User: The target is excisionase from Aeromonas: MPDAIPLSTYLSTIEITDRDTINKRIQRGIWQLGVHIVNVDGVKERWVNIAEVTKWAMKNSSHAA

The starting design is an 85-residue minibinder: SPELFEELVRSLRRTIARIRRAQAGPVSADEIEKQAEDLQGHLDLLVARNKATRPQLTPEQRREFREVAREARRLLRELRRKAAS

Co-folded model of the target and the binder:
């Protein structure tokens, strides 16, 4: 899997057409603009930083709670 | 890689267990919504990884995916019902 992919590609891959779930994830502070969802210079569409999303998921796997 | 897939399955299972433990006590509607979005994010990543690595997964790993995804979706429905009430 690439280190980063366009947001539209990510949504198609997970078979969710509702962008609201991604917006809520950012709004709730679960994901961060500039980290997990990024703008690329000269590109209008936002990208999913798969490497950062994976790191995020792995941090939770070490959570003691 | 199949090793990363297994790590993400474990991460999703720990997230489910953490949420289930928190739900045994009082949880605000705002916290329930955070739990649901956190869980959805973990599930989404595992779905993407499953599609990307499916030819390399064993039948057992494919069963693991189906089982944990079913449990995650069940918990998501429970959380969203609670947040709506």
């Amino acid at each position: 899997m690439p280190d980063a992919i366009p947001l539209s590609t990510y949504l198609s891959t997970i078979e969710i057409t509702d962008r609201d779930t991604i917006n809520k994830r950012i709004q709730r502070g679960i994901w961060q603009l500039g980290v997990h969802i990024v703008n690329v210079d000269g590109v209008k569409e936002r990208w999913v930083n798969i490497a950062e999303v994976t790191k995020w998921a792995m941090k939770n796997s070490s959570h003691a709670a | 890689s199949p090793e990363l897939f297994e790590e993400l399955v474990r991460s999703l299972r720990r997230t489910i267990a953490r949420i289930r433990r928190a739900q045994a006590g009082p949880v605000s509607a705002d916290e329930i919504e955070k739990q649901a979005e956190d869980l959805q994010g973990h599930l989404d990543l595992l779905v993407a990884r499953n599609k990307a690595t499916r030819p390399q997964l064993t039948p057992e790993q494919r069963r693991e995916f189906r089982e944990v995804a079913r449990e995650a979706r069940r918990l998501l429905r429970e959380l969203r019902r609670k947040a709506a009430s």

How does it sit on the target?

Advisor: Binder helix 2 supplies most of the interface. Its acidic residues pair with target Arg25 and Arg28, its His42 and Leu45 lie against the target helix carrying Val53 and Trp56, and its Lys51 reaches target Glu15. Binder helix 1 runs alongside target Thr54 to His63. All structures and outcomes here are computed predictions, with no laboratory measurement behind them.

User: What does the binder substitution V47I do?

Advisor: It is predicted to strengthen binding, and this variant becomes the working design. On helix 2, Val47 only grazes target Thr13 and Ile14, whereas Ile47 rests against target Ile14 and Ile16. The extra carbon probably helps it reach this hydrophobic patch. Binder Leu43 and Asp44 also gain contacts, with target Ile16 and Thr17 respectively.

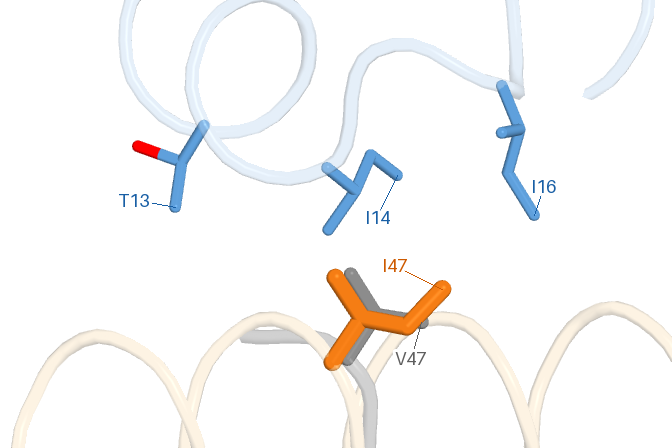
V47I, with the old side chain gray, the new one orange, and target Thr13, Ile14 and Ile16 blue. Each close-up shows one of several predicted models, with close polar atoms joined by dashes; the text follows the consensus of the predictions, so the two can differ.

User: And D38H/I47H?

Advisor: The pair ranks worse and is dropped. Binder His38 gains contact with target Trp56, Ala57 and Asn60, but His47 leaves the two target isoleucines for Glu15. Losing that hydrophobic packing may outweigh the gain, though the substitutions are not separated.

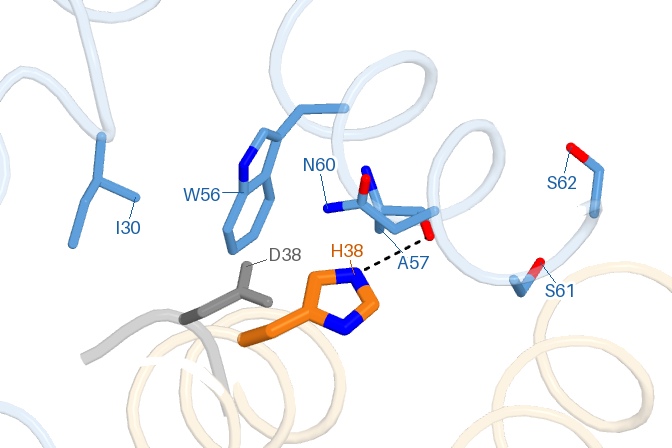
D38H beside target Ile30, Trp56, Ala57 and Asn60.

User: How does G41W/K51L fare?

Advisor: It is a far poorer predicted binder, with no reliable placement on the target. In the working design, Gly41 sits close to target Arg25 and Trp56, while Lys51 hydrogen-bonds to the target's Thr13 backbone and pairs with its Glu15. Tryptophan may not fit, and leucine cannot make either polar link.

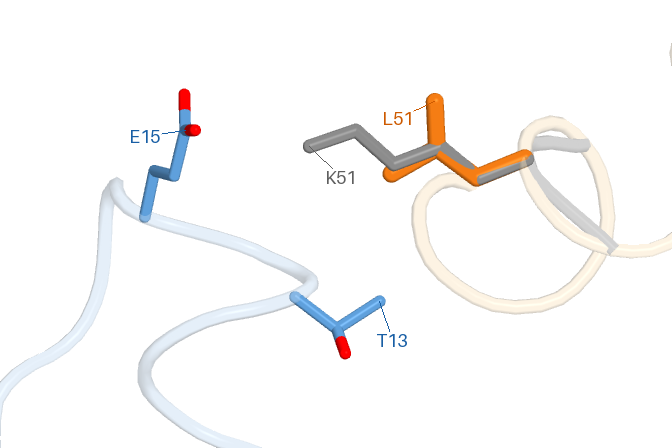
K51L laid onto the earlier design's pose, near target Thr13 and Glu15.

User: What about E7I/K51N?

Advisor: The modelled interface deteriorates sharply. Binder Asn51 keeps the hydrogen bond to target Thr13 but, being neutral, loses the salt bridge. On helix 1, Ile7 only brushes target Met58, which Glu7 lies against, and Leu8 loses it too. Either site could be responsible.

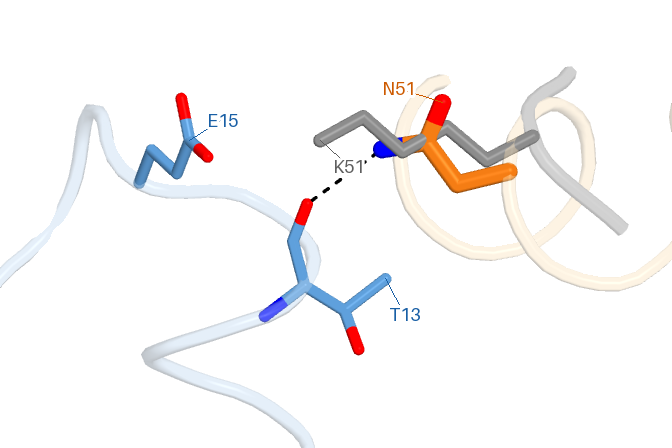
K51N with target Thr13 and Glu15.

User: What comes of E31D/E37D?

Advisor: This round ranks better, and both substitutions carry forward. Binder position 31 has no lasting target contact either way. Glu37 by now only skims the target around Arg25, whereas Asp37 settles against target Ile30 and forms a salt bridge with Arg28. The shorter acid may position its charge better, but it is not tested alone.

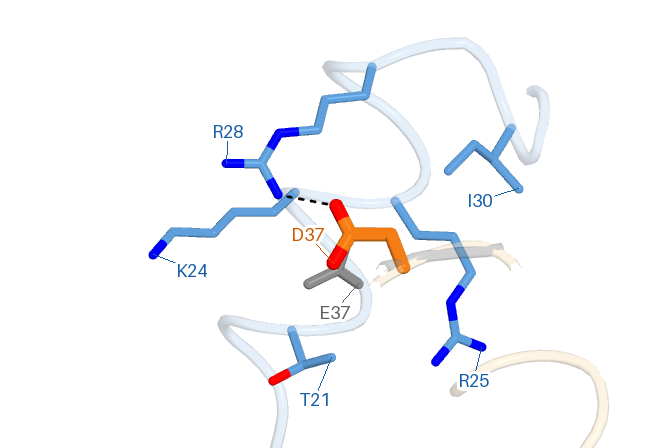
E37D among target Thr21, Lys24, Arg25, Arg28 and Ile30.

User: And S11A/T15V, on helix 1?

Advisor: The modelled interface improves, so both join the working design. Binder Ala11 gives up serine's hydrogen bond to the target's Ala57 backbone, but Val15 meets target Ser61, where threonine has no stable contact. Binder Arg18 gains links to target Asn60 and Ala65, and binder Gln40 bonds to the target's Ile16 backbone, suggesting a wider adjustment in fit.

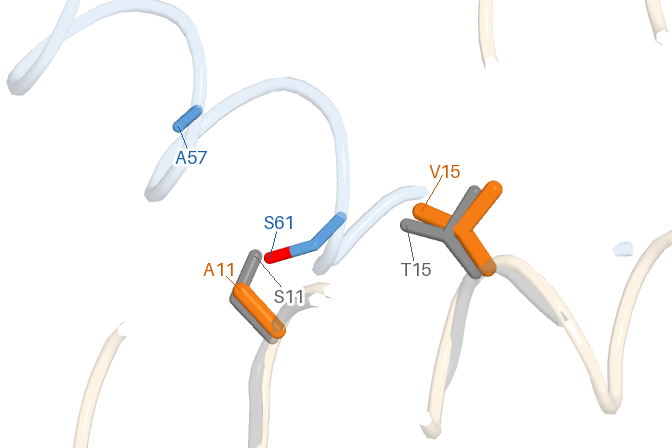
S11A/T15V facing target Ala57 and Ser61.

User: What does A11Q do?

Advisor: It is predicted to weaken binding, so Ala11 stays. Glutamine reaches target Met58 and hydrogen-bonds to Ser61, yet binder Val15 and His42 lose that serine, and binder Arg18 loses target Ala65. The longer side chain seems to gain contacts at its neighbors' expense.

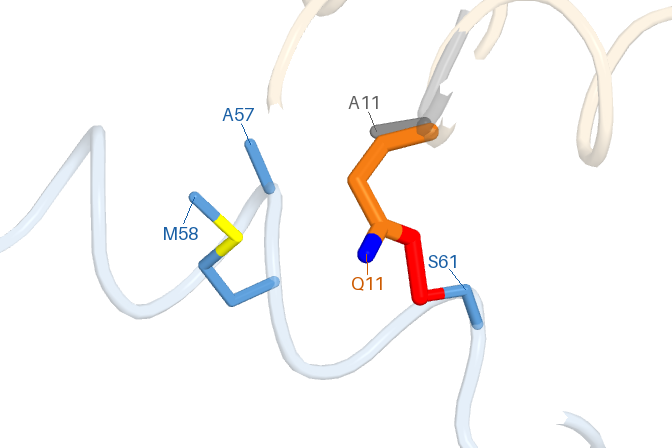
A11Q with target Ala57, Met58 and Ser61.

User: How about D37E/R49F?

Advisor: That variant is a poorer predicted binder. Binder Phe49 keeps arginine's contact with target Met1 and adds Ile50, but binder Glu37 loses target Ile30 and the salt bridge to Arg28. Binder Gln40 also loses its backbone partner. The added hydrophobic contact apparently does not compensate.

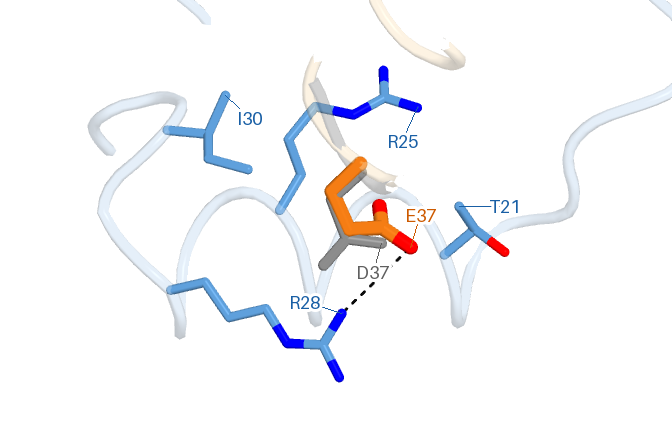
D37E near target Thr21, Arg25, Arg28 and Ile30.

User: And A29R/D37E?

Advisor: The ranking is essentially unchanged, and the working design stands. Binder position 29 stays off the interface, while Glu37 keeps target Ile30 but loses Arg28. Losing that salt bridge is thus not always costly, which cautions against blaming D37E alone for the previous round.

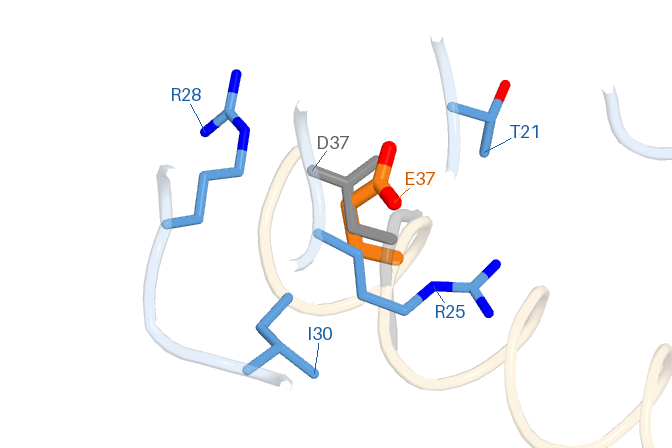
D37E alongside target Thr21, Arg25, Arg28 and Ile30.

User: What happens with R14G?

Advisor: It is predicted to destabilize the complex. Binder Arg14 leans on target Ser61 and hydrogen-bonds to it; glycine does neither, and binder Arg18 and His42 also shed contacts. Glycine's flexibility may additionally loosen helix 1.

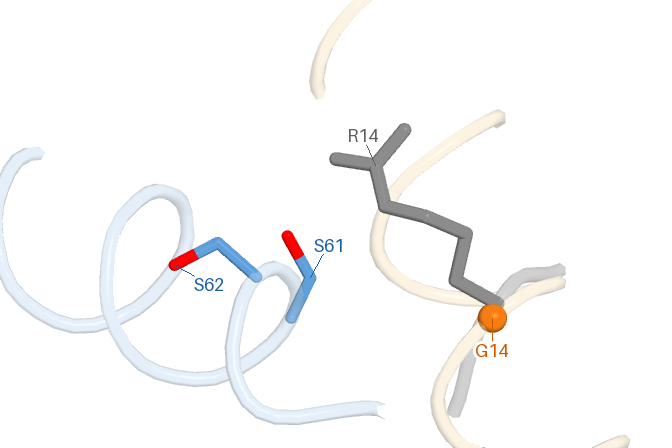
R14G beside target Ser61 and Ser62.

User: What about A11V/Q40E?

Advisor: It ranks far worse. Binder Gln40 hydrogen-bonds to target Thr17 and the Ile16 backbone, and Glu40 loses both bonds, perhaps because a carboxylate lacks the amide's donor hydrogens. Binder Val11 meets target Ser61 while binder Val15 and His42 lose it, echoing A11Q, so both substitutions may contribute.

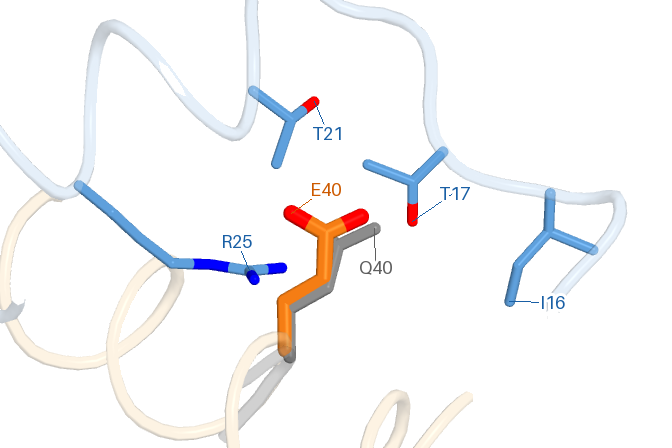
Q40E with target Ile16, Thr17, Thr21 and Arg25.

User: And D44S?

Advisor: Predicted binding weakens greatly. On helix 2, Asp44 hydrogen-bonds to target Thr17 and forms a salt bridge with Arg25; serine keeps only the contact with target Ile14. Binder Lys51 loses its salt bridge too. Despite some packing gained elsewhere, this lone substitution suggests that the carboxylate is an anchor.

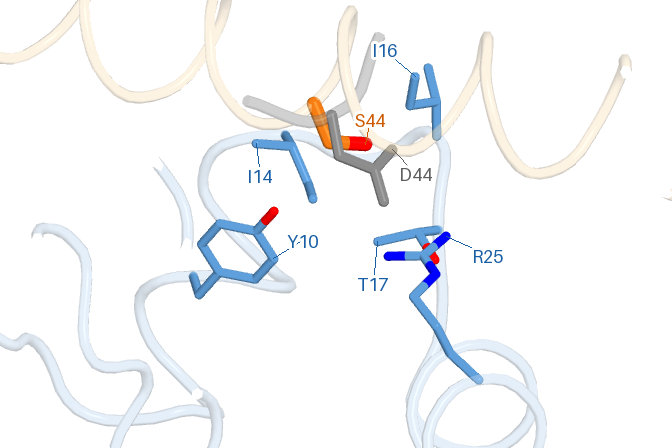
D44S among target Tyr10, Ile14, Ile16, Thr17 and Arg25.

User: How does R21Y/D44I do?

Advisor: It ranks far worse, and no dependable bound arrangement emerges. Binder Arg21 is peripheral, just grazing target Ala65. Replacing binder Asp44 with a side chain unable to pair with target Arg25 is the likelier cause, though tyrosine's effect is unknown.

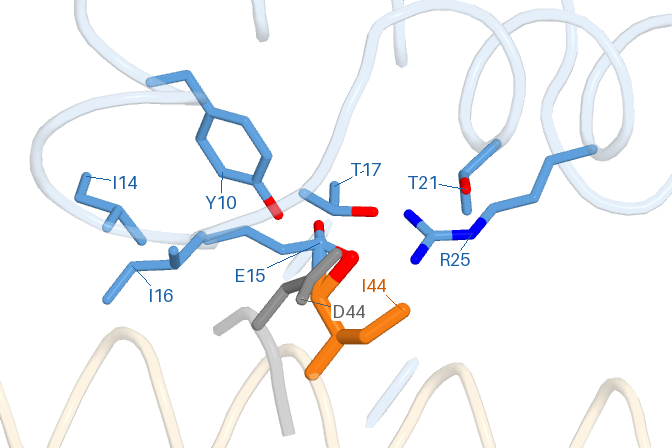
D44I near target Tyr10, Ile14, Thr17 and Arg25.

User: What of A11S/I47M?

Advisor: The result is a much poorer predicted binder. Binder Ser11 adds a hydrogen bond to target Ser61, and binder Met47 touches the same target isoleucines as Ile47. These contacts do not explain the drop.

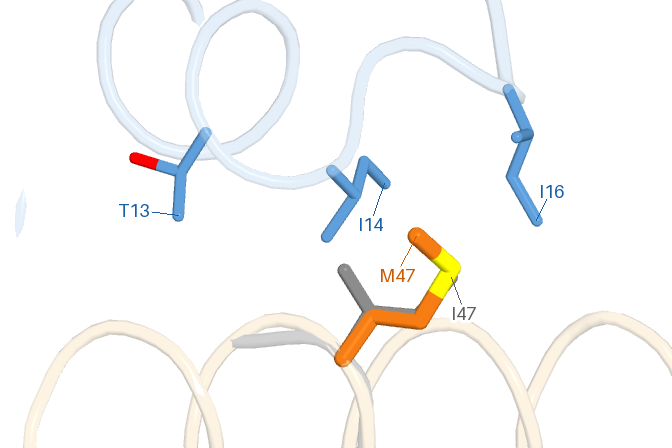
I47M with target Thr13, Ile14 and Ile16.

User: And R18Q/D44L?

Advisor: This pair is predicted to destabilize the complex severely, leaving the binder's placement uncertain. It replaces binder Arg18, which hydrogen-bonds to the target backbone at Asn60 and His63, and removes the Asp44 carboxylate. That fits a need for the acid, without isolating it.

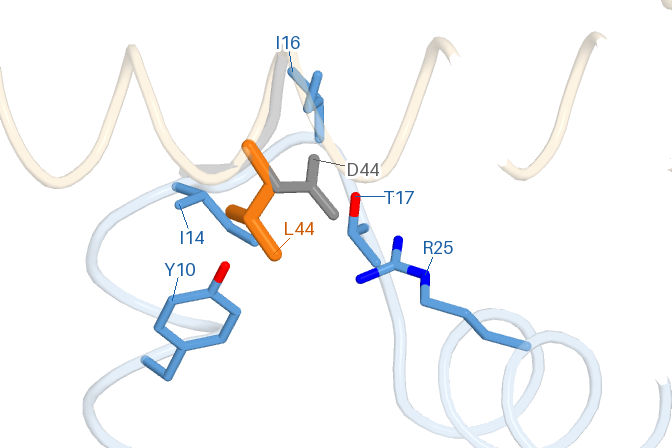
D44L laid onto the earlier design's pose, near target Ile14, Thr17 and Arg25.

User: What does D38N/G41I give?

Advisor: The modelled interface deteriorates greatly. Binder Asn38 still bonds to target Asn60, now through its backbone, and binder Ile41 contacts target Arg25, Trp31 and Trp56. However, binder Glu7, Arg18 and Asp37 lose contacts. Bulk at position 41 may shift the binder, consistent with the round containing G41W, though neither substitution is tested alone.

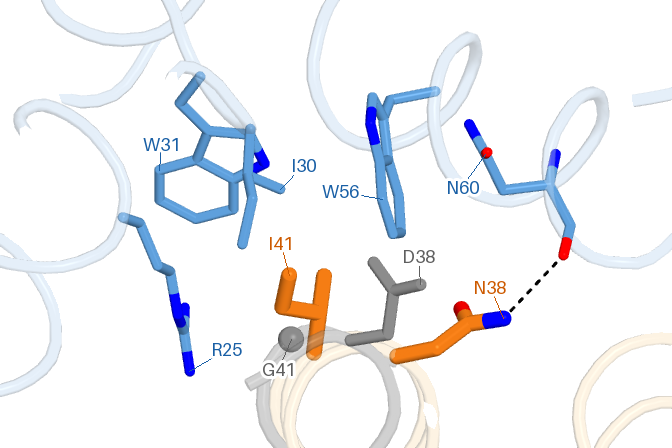
D38N/G41I with target Arg25, Ile30, Trp31, Trp56 and Asn60.

User: Which design ranks best overall?

Advisor: The working design carrying S11A/T15V/E31D/E37D/V47I, which ranks far better than the start and has a confidently predicted interface.

Its sequence is: SPELFEELVRALRRVIARIRRAQAGPVSADDIEKQADDLQGHLDLLIARNKATRPQLTPEQRREFREVAREARRLLRELRRKAAS

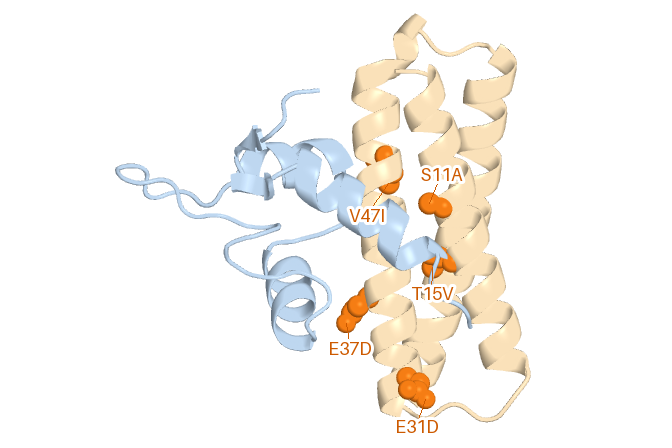
The whole final complex, with the target pale blue, the binder pale orange, and side chains that differ from the start as orange spheres.

User: What does this target want from a binder?

Advisor: The predictions favor a helix 2 that combines polar anchors with hydrophobic packing. The clearest preferences are Asp44, facing target Thr17 and Arg25, and Ile47, against target Ile14 and Ile16. Paired substitutions also support the Gln40 amide, a positive Lys51 opposite target Glu15 and, more tentatively, a short acid at position 37 near target Arg28.

On helix 1, they favor Arg14 against target Ser61 and a small Ala11, with Val15 and Arg18 adding contacts nearby. They disfavor removing the charge at binder position 44, and probably also adding bulk at 41 or placing histidine or methionine at 47. Larger side chains that gain local contacts while costing others tend to rank worse.